# Fitting a helical minibinder to MarR

The surface this binder covers is mostly helical, mixing hydrophobic patches with charged side chains and a short stretch of loop. It belongs to the multiple antibiotic resistance protein MarR from Candidatus Venteria ishoeyi, and the 65-residue minibinder lays two helices across it. All structures and binding effects described here are computational predictions, with no experimental measurements behind them.

Target sequence: MIVHIMHTGHLLDNKVSTMLKEFAITHVQFNILKVLEAAHPEPLSVGEIKHGVLFSNSDVTRIIDRLVNKKLVERELCPNNRRKMDIKMSSDGFELLKRIAPKLTETFDDYYERNISDKDAQNIISLLKKIKG

Starting binder: PSIVDIMYALFMILQIIIHIYELKRAAEESGSEDSEEFKDMLREALENLSYYFDLLEKLEAAASN

A model of the two together, with the target as the first chain:
């Protein structure tokens, strides 16, 4: 059971990453955009962004720099602390996420129909409930 | 909040659980279960998990309205 869940999870991650290539972004870049979207309209620091980034052993600051260069993210110095940065998603970033959303839905639905039985789905839900308590 | 937001949060939780399992296996195989590196990585993964459980709770509450 756990080996099957791990295999299924890795396959789904690969499909998501492949779909994201159509939009010229990586999974970790998309992850950061989703974290900023969830906080909107409140800006976040790098440290706050890291709470939602699974691949945090990556250089999150460098990845944010790339997103700023793509004009998907905006940053500015905190007025009271020049070493602190406030980070928020740009309007172009929101528009990109709107374009991705139907493709992400399709990726999840297509994968579920082809690779995950109803029994597999119930096992995943049951495990998550035990972990959540 | 849309259904895709909920699906993505669940997807991330799954990825984090797989990551935690893989971290524990690697530490057991190398005998490093007591190392500060393993403890730091596990702490970070548990913080990520907490973030997504909290996010999922917010999304479910918003969907109920």
């Amino acid at each position: 059971m756990i080996v099957h869940i791990m295999h299924t999870g890795h396959l789904l991650d690969n499909k998501v990453s492949t779909m994201l290539k159509e939009f010229a972004i990586t999974h970790v870049q998309f992850n950061i955009l989703k974290v900023l979207e969830a906080a909107h309209p409140e800006p976040l620091s790098v440290g706050e962004i890291k709470h939602g980034v699974l691949f945090s052993n990556s250089d999150v600051t460098r990845i944010i720099d790339r997103l700023v260069n793509k004009k998907l993210v905006e940053r500015e110095l905190c007025p009271n602390n020049r070493r602190k940065m406030d980070i928020k998603m740009s309007s172009d970033g929101f528009e990109l996420l709107k374009r991705i959303a139907p493709k992400l839905t399709e990726t999840f639905d297509d994968y579920y129909e082809r690779n995950i039985s109803d029994k597999d789905a119930q096992n995943i839900i049951s495990l998550l409930k035990k972990i959540k308590g | 909040p849309s259904i895709v937001d909920i699906m993505y949060a669940l997807f991330m939780i799954l990825q984090i659980i797989i990551h935690i399992y893989e971290l524990k296996r690697a530490a057991e195989e190398s005998g490093s279960e007591d190392s500060e590196e393993f403890k730091d990585m596990l702490r970070e993964a548990l913080e990520n998990l907490s973030y997504y459980f909290d996010l999922l709770e917010k999304l479910e509450a918003a969907a109920s309205n």

Each trial makes one or more replacements in the reference, the best design so far. MarR residues are always marked as the target's, and all others belong to the binder.

## The central face of the first helix

Problem: In trial 1, Q15 hydrogen bonds to the backbone of target G9 and touches target D13, I17 rests on target I131, and E47 grazes target H51. What do Q15L, I17A and E47Q do?

Solution: The variant ranks better and becomes the reference. L15 trades the hydrogen bond for contact with target L54 while keeping target D13. A17 and Q47 only brush the surface, and Y8 gains a hydrogen bond to target H27. Hydrophobic packing at position 15 may help, though no replacement is tested alone.

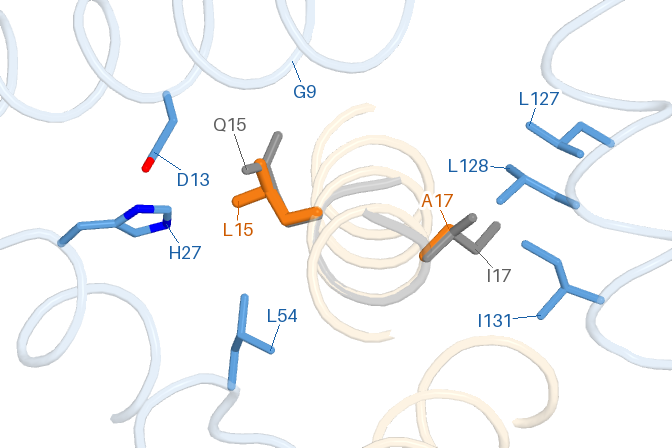
Q15L and I17A near target D13, L54 and I131, with old side chains gray, new ones orange and target residues blue. These views use one predicted model apiece and draw its polar contacts as dashes; the discussion ignores those that don't recur across predictions.

Problem: M7 lies against target F108, M12 against target L54, and F53 against target L128 and K132. How does trial 2 fare with M7V, M12Y and F53W?

Solution: It ranks far worse. Y12 hydrogen bonds to target H27 and W53 adds target K129, but Y8 loses its own bond to that histidine, and V4 and H19 lose packing. The larger rings may unsettle their neighbours.

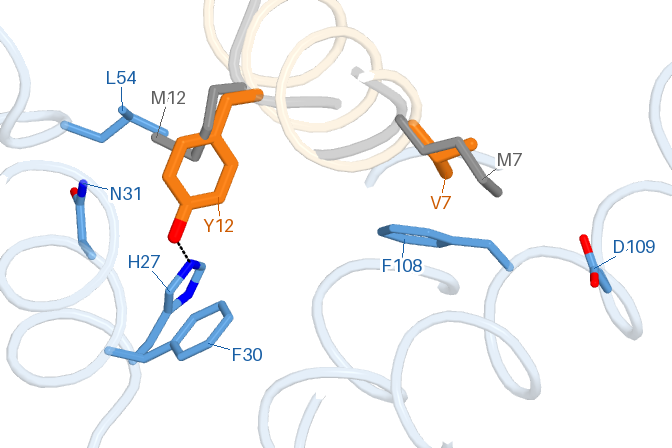
M12Y and M7V near target H27, N31, L54 and F108.

Problem: The ring of F11 touches target L12, D13, V16, H27 and F108. What happens with F11L in trial 3?

Solution: The ranking is about the same, and F11 stays. Leucine retains only target L12 and F108, which suggests that a smaller hydrophobic side chain can supply the essential packing.

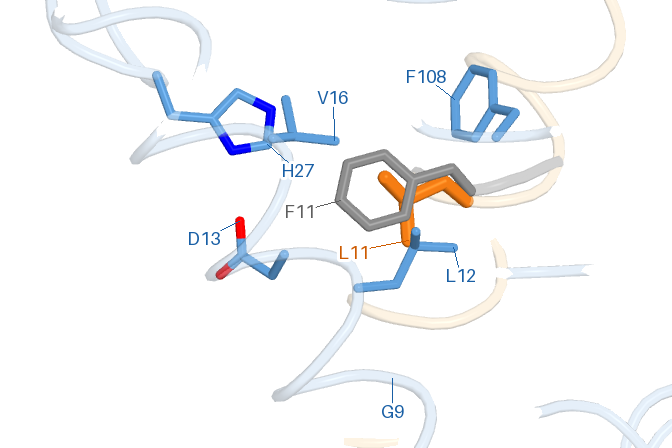
F11L among target L12, D13, V16, H27 and F108.

## Around the target loop

Problem: V4 touches target L104 and T105, M12 meets target L54, and N48 hydrogen bonds to the backbone of target K50 and H51. Where do V4Y, M12T and N48R leave trial 4?

Solution: The variant is a far poorer predicted binder. It cannot be placed reliably on MarR, so there are no new contacts to interpret. Crowding by tyrosine or arginine is one possible cause.

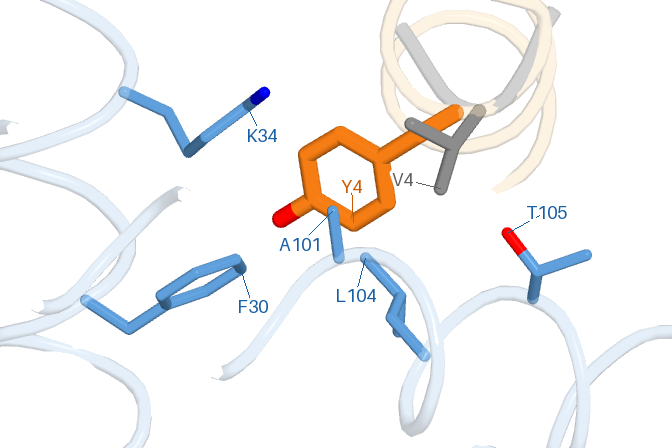
V4Y near target F30, L104 and T105, with the variant laid onto the reference's pose.

Problem: Trial 5 combines I16T, N48I and Y52W. I16 touches target L54, N48 bonds to the backbone of target K50 and H51, and Y52 hydrogen bonds to target N31 and the backbone of target G52. How does the combination rank?

Solution: It ranks better, and all three replacements carry forward. I48 settles against target V53 and L54, T16 still touches target L54, and W52 keeps the bond to target G52. Covering the hydrophobic loop plausibly outweighs the lost hydrogen bonds, since polar groups can also be satisfied by water.

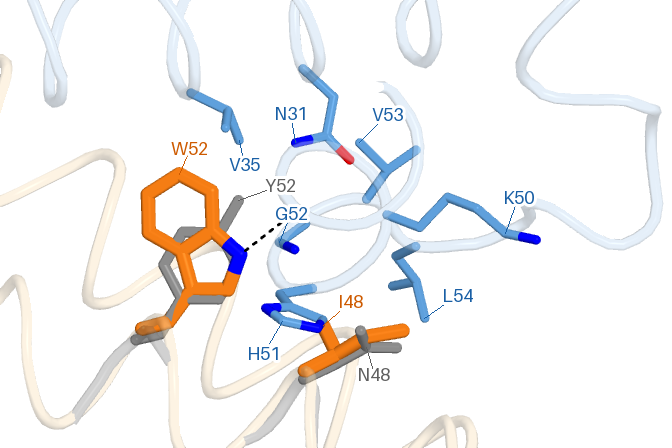
N48I and Y52W beside target N31, G52, V53 and L54.

## The binder's loop and the flanking contacts

Problem: D34 sits in the loop between the binder's helices, without lasting contact with MarR. Does D34G matter in trial 6?

Solution: The ranking hardly moves, so D34 remains. Glycine makes no stable contact either, as expected for a position away from the interface.

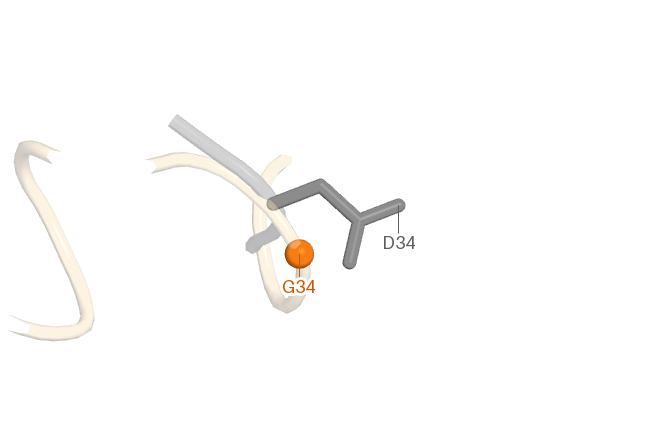
D34G, with no target residue close enough to draw.

Problem: M12 touches target L54, Y21 covers target I2 and M6, and L55 meets target A38. What comes of M12F, Y21W and L55M in trial 7?

Solution: This design ranks far worse. Those contacts all persist, and F12 adds target N31, so the contacts alone do not explain the drop.

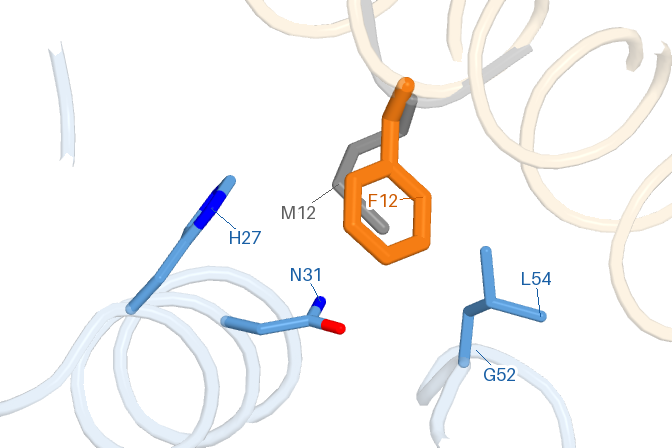
M12F near target H27, N31, G52 and L54.

Problem: I18 leans on target M6. What does trimming it with I18V do in trial 8?

Solution: The two designs rank about level, and the reference stands. V18 keeps target M6 and also touches target H10, so isoleucine's extra carbon appears dispensable.

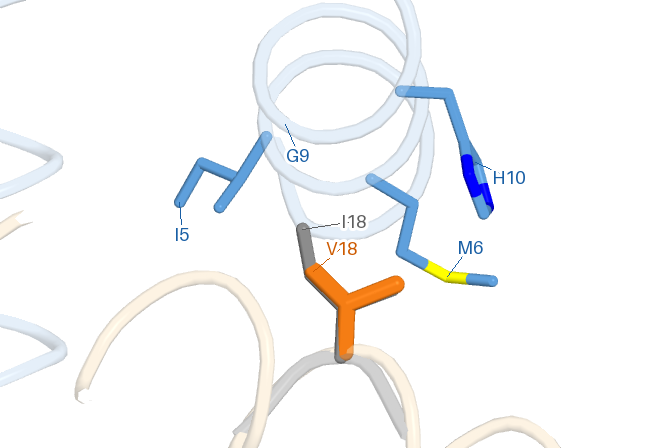
I18V beside target I5, M6, G9 and H10.

Problem: M7 contacts target F108 and Y112, T16 touches target L54, and L49 has no consistent partner. How do M7L, T16L and L49M perform in trial 9?

Solution: Together they make a poorer predicted binder. L16 keeps target L54 and M49 reaches target I131, but L7 loses target Y112, while V4, Q47 and F53 also shed contacts. Leucine may fit less well at position 7 or 16, though the effects cannot be separated.

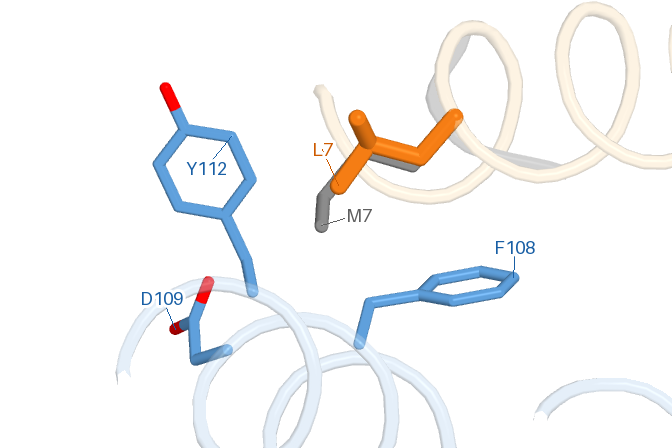
M7L near target F108, D109 and Y112.

Problem: In trial 10, M12 rests on target L54, A17 makes no stable contact, and F53 touches target L128 and K132. What follows from M12Y, A17M and F53Q?

Solution: The variant ranks worse. Y12 hydrogen bonds to target N31 and the backbone of target L54, and M17 reaches target I131, while Q53 loses target L128. An aromatic residue at position 12 again accompanies a decline, hinting that flexible methionine fits better.

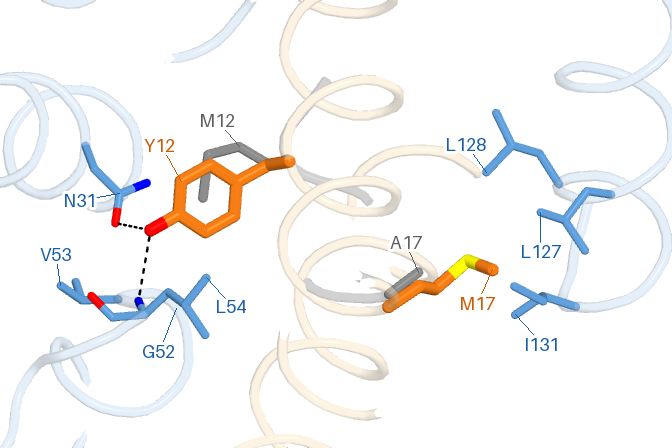
M12Y and A17M near target N31, L54, L128 and I131.

## Along the length of the first helix

Problem: T16 sits against target L54. How does trial 11 turn out with T16W alone?

Solution: It is a far poorer predicted binder. W16 touches target L54, but M12 and H19 both lose their hold on that residue. The bulky ring probably disrupts packing that several side chains share.

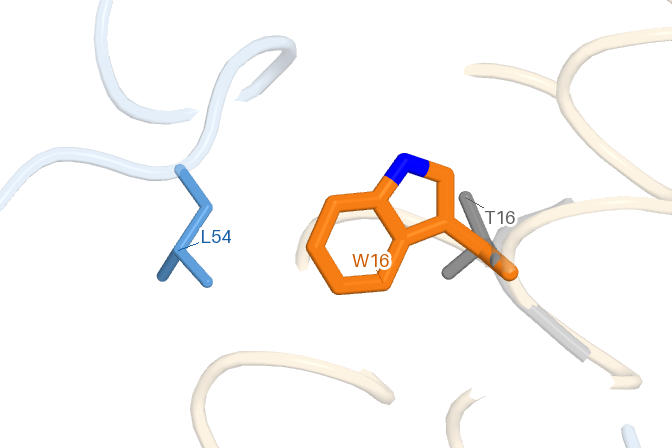
T16W beside target L54.

Problem: Y8 hydrogen bonds to target H27 and nestles among target H27, F30, K34, L104 and F108. What is the effect of Y8M in trial 12?

Solution: The design ranks far worse. M8 keeps only target F30 and K34, and nearby V4 loses target L104 and T105. This lone replacement suggests that the site needs tyrosine's broad ring, its hydroxyl, or both.

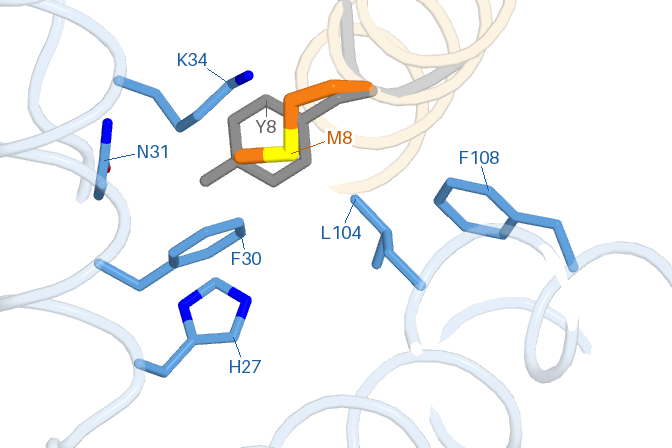
Y8M among target H27, F30, K34, L104 and F108.

Problem: I18 touches target M6, Y21 covers target I2 and M6, and F53 meets target L128 and K132. How does trial 13 rank with the more polar I18T, Y21R and F53E?

Solution: It roughly ties with the reference, and none is kept. T18 holds target M6, R21 holds target I2, and E53 forms a salt bridge with target K132. That charge pairing may offset the lost packing.

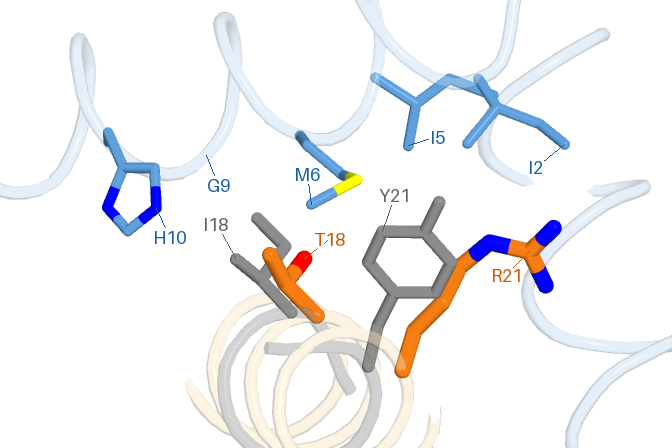
I18T and Y21R near target I2, M6 and H10.

Problem: M7 contacts target F108 and Y112, Y8 fills the site around target H27, F30 and F108, and Q47 hydrogen bonds to target H51. What do M7H, Y8T and Q47D bring in trial 14?

Solution: The result ranks far worse, and no dependable bound arrangement emerges. Losing the tyrosine is a likely contributor given Y8M, although the other replacements may share responsibility.

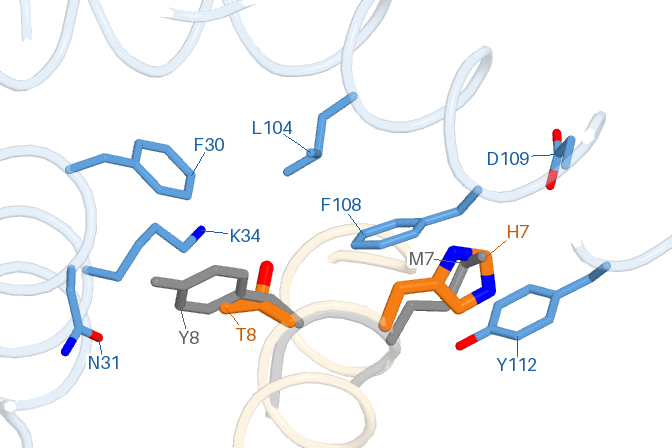
Y8T and M7H near target F30, K34, F108 and Y112.

## The rim and the N-terminus

Problem: E22 touches target M6 and hydrogen bonds to target H10, I48 covers target V53 and L54, and K58 has no regular partner. Where do E22R, I48V and K58R place trial 15?

Solution: The ranking is essentially unchanged, as is the reference. R22 loses the hydrogen bond, R58 remains unengaged, and V48 keeps the loop contacts while adding target G52. Valine seems able to do isoleucine's job here.

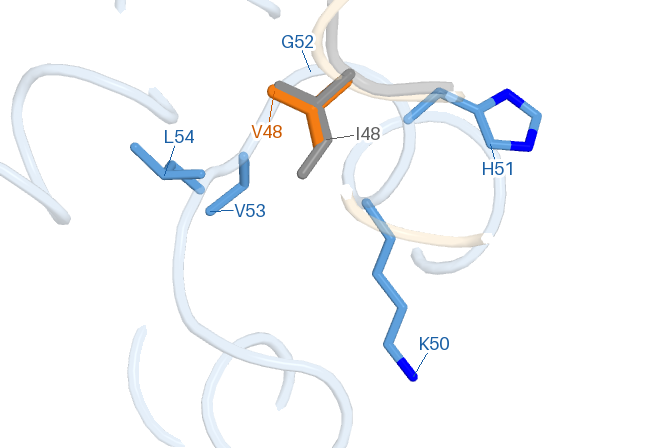
I48V beside target G52, V53 and L54.

Problem: P1, at the binder's N-terminus, makes no lasting contact with MarR. Does P1S change anything in trial 16?

Solution: The variant is a better predicted binder and becomes the reference. S1 has no stable partner either. Elsewhere, M12 gains target N31 and V4 loses target T105, but these shifts offer no clear explanation.

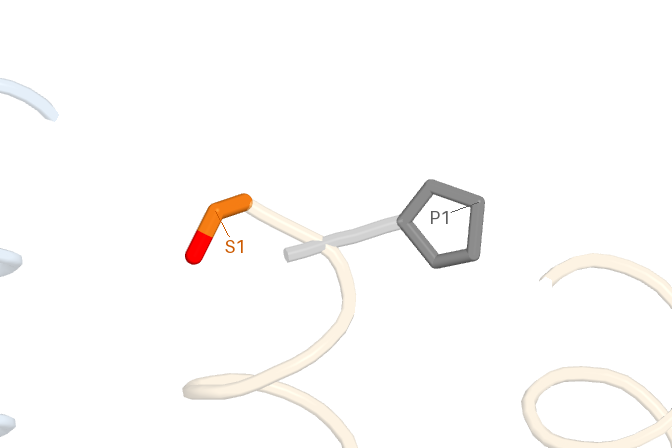
P1S, with the old binder laid onto the new pose and no target residue close enough to draw.

## The patch around target D13

Problem: L15 rests against target D13. What does a ring do here in trial 17, with L15F?

Solution: The design ranks worse. F15 adds target L54 and F55, but Y8 loses packing with target H27, F11 with target V16, and M12 with target N31. Phenylalanine may gain its contacts at its neighbours' expense.

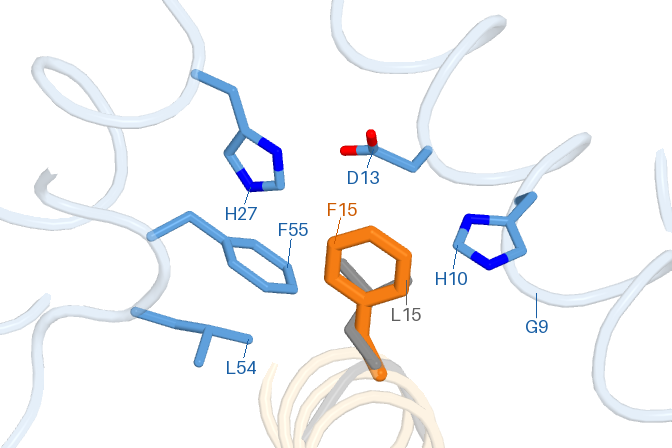
L15F near target D13, H27, L54 and F55.

Problem: F11 touches target L12, D13, V16, H27 and F108, L15 meets target D13, and I48 covers target V53 and L54. How does trial 18 fare with F11Y, L15Q and I48Q?

Solution: It ranks far worse. Y11 hydrogen bonds to target D13 and H27, while Q15 and Q48 bond to the backbone of target G9 and V53, respectively. However, Y8 loses target H27 and Q48 misses target L54. The new bonds probably fail to repay the lost packing and the cost of taking polar groups out of water.

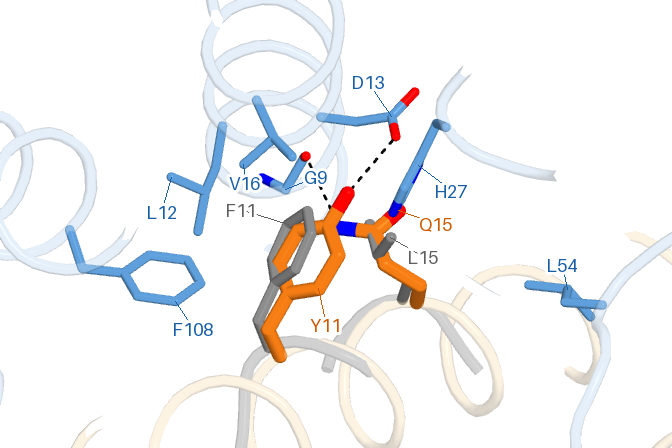
F11Y and L15Q near target G9, D13, H27 and L54.

## The whole interface

The best design comes from trial 16 and carries P1S, Q15L, I16T, I17A, E47Q, N48I and Y52W. It ranks far better than the start, and its interface is predicted with confidence.

Final binder: SSIVDIMYALFMILLTAIHIYELKRAAEESGSEDSEEFKDMLREALQILSYWFDLLEKLEAAASN

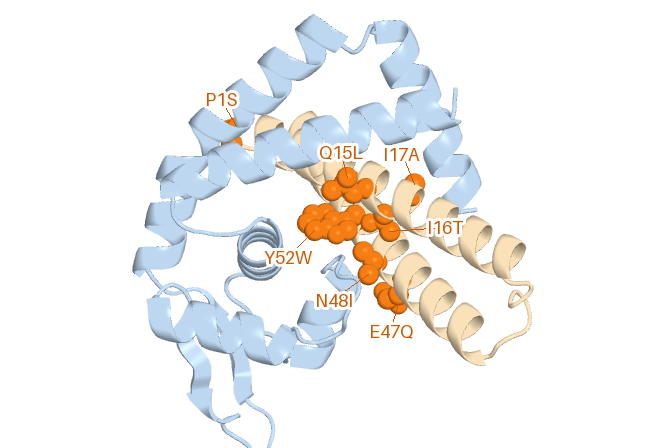
The final complex, with the target pale blue, the binder pale orange and side chains that differ from the start shown as orange spheres.

On the first helix, the predictions favor tyrosine at position 8, where it packs among target F30, L104 and F108 and hydrogen bonds to target H27. Around it they favor hydrophobic side chains: phenylalanine or leucine at 11, leucine at 15, and methionine at 7 and 12, although the methionines are only ever replaced alongside other residues. D5 supplies a salt bridge to target K34, whose importance is untested.

On the second helix, they favor isoleucine or valine at 48 against target V53 and L54, with the aromatic Y51 and W52 beside target V35 and G52. Positions 18, 21, 22 and 53 appear more forgiving and can accept some polar or charged residues.

The predictions argue against removing the ring at 8 or adding one at 15 or 16, and, less directly, against aromatics at 12 and polar residues at 15 and 48. Across this surface, they tend to favor preserving shared hydrophobic packing over adding bulk or extra hydrogen bonds.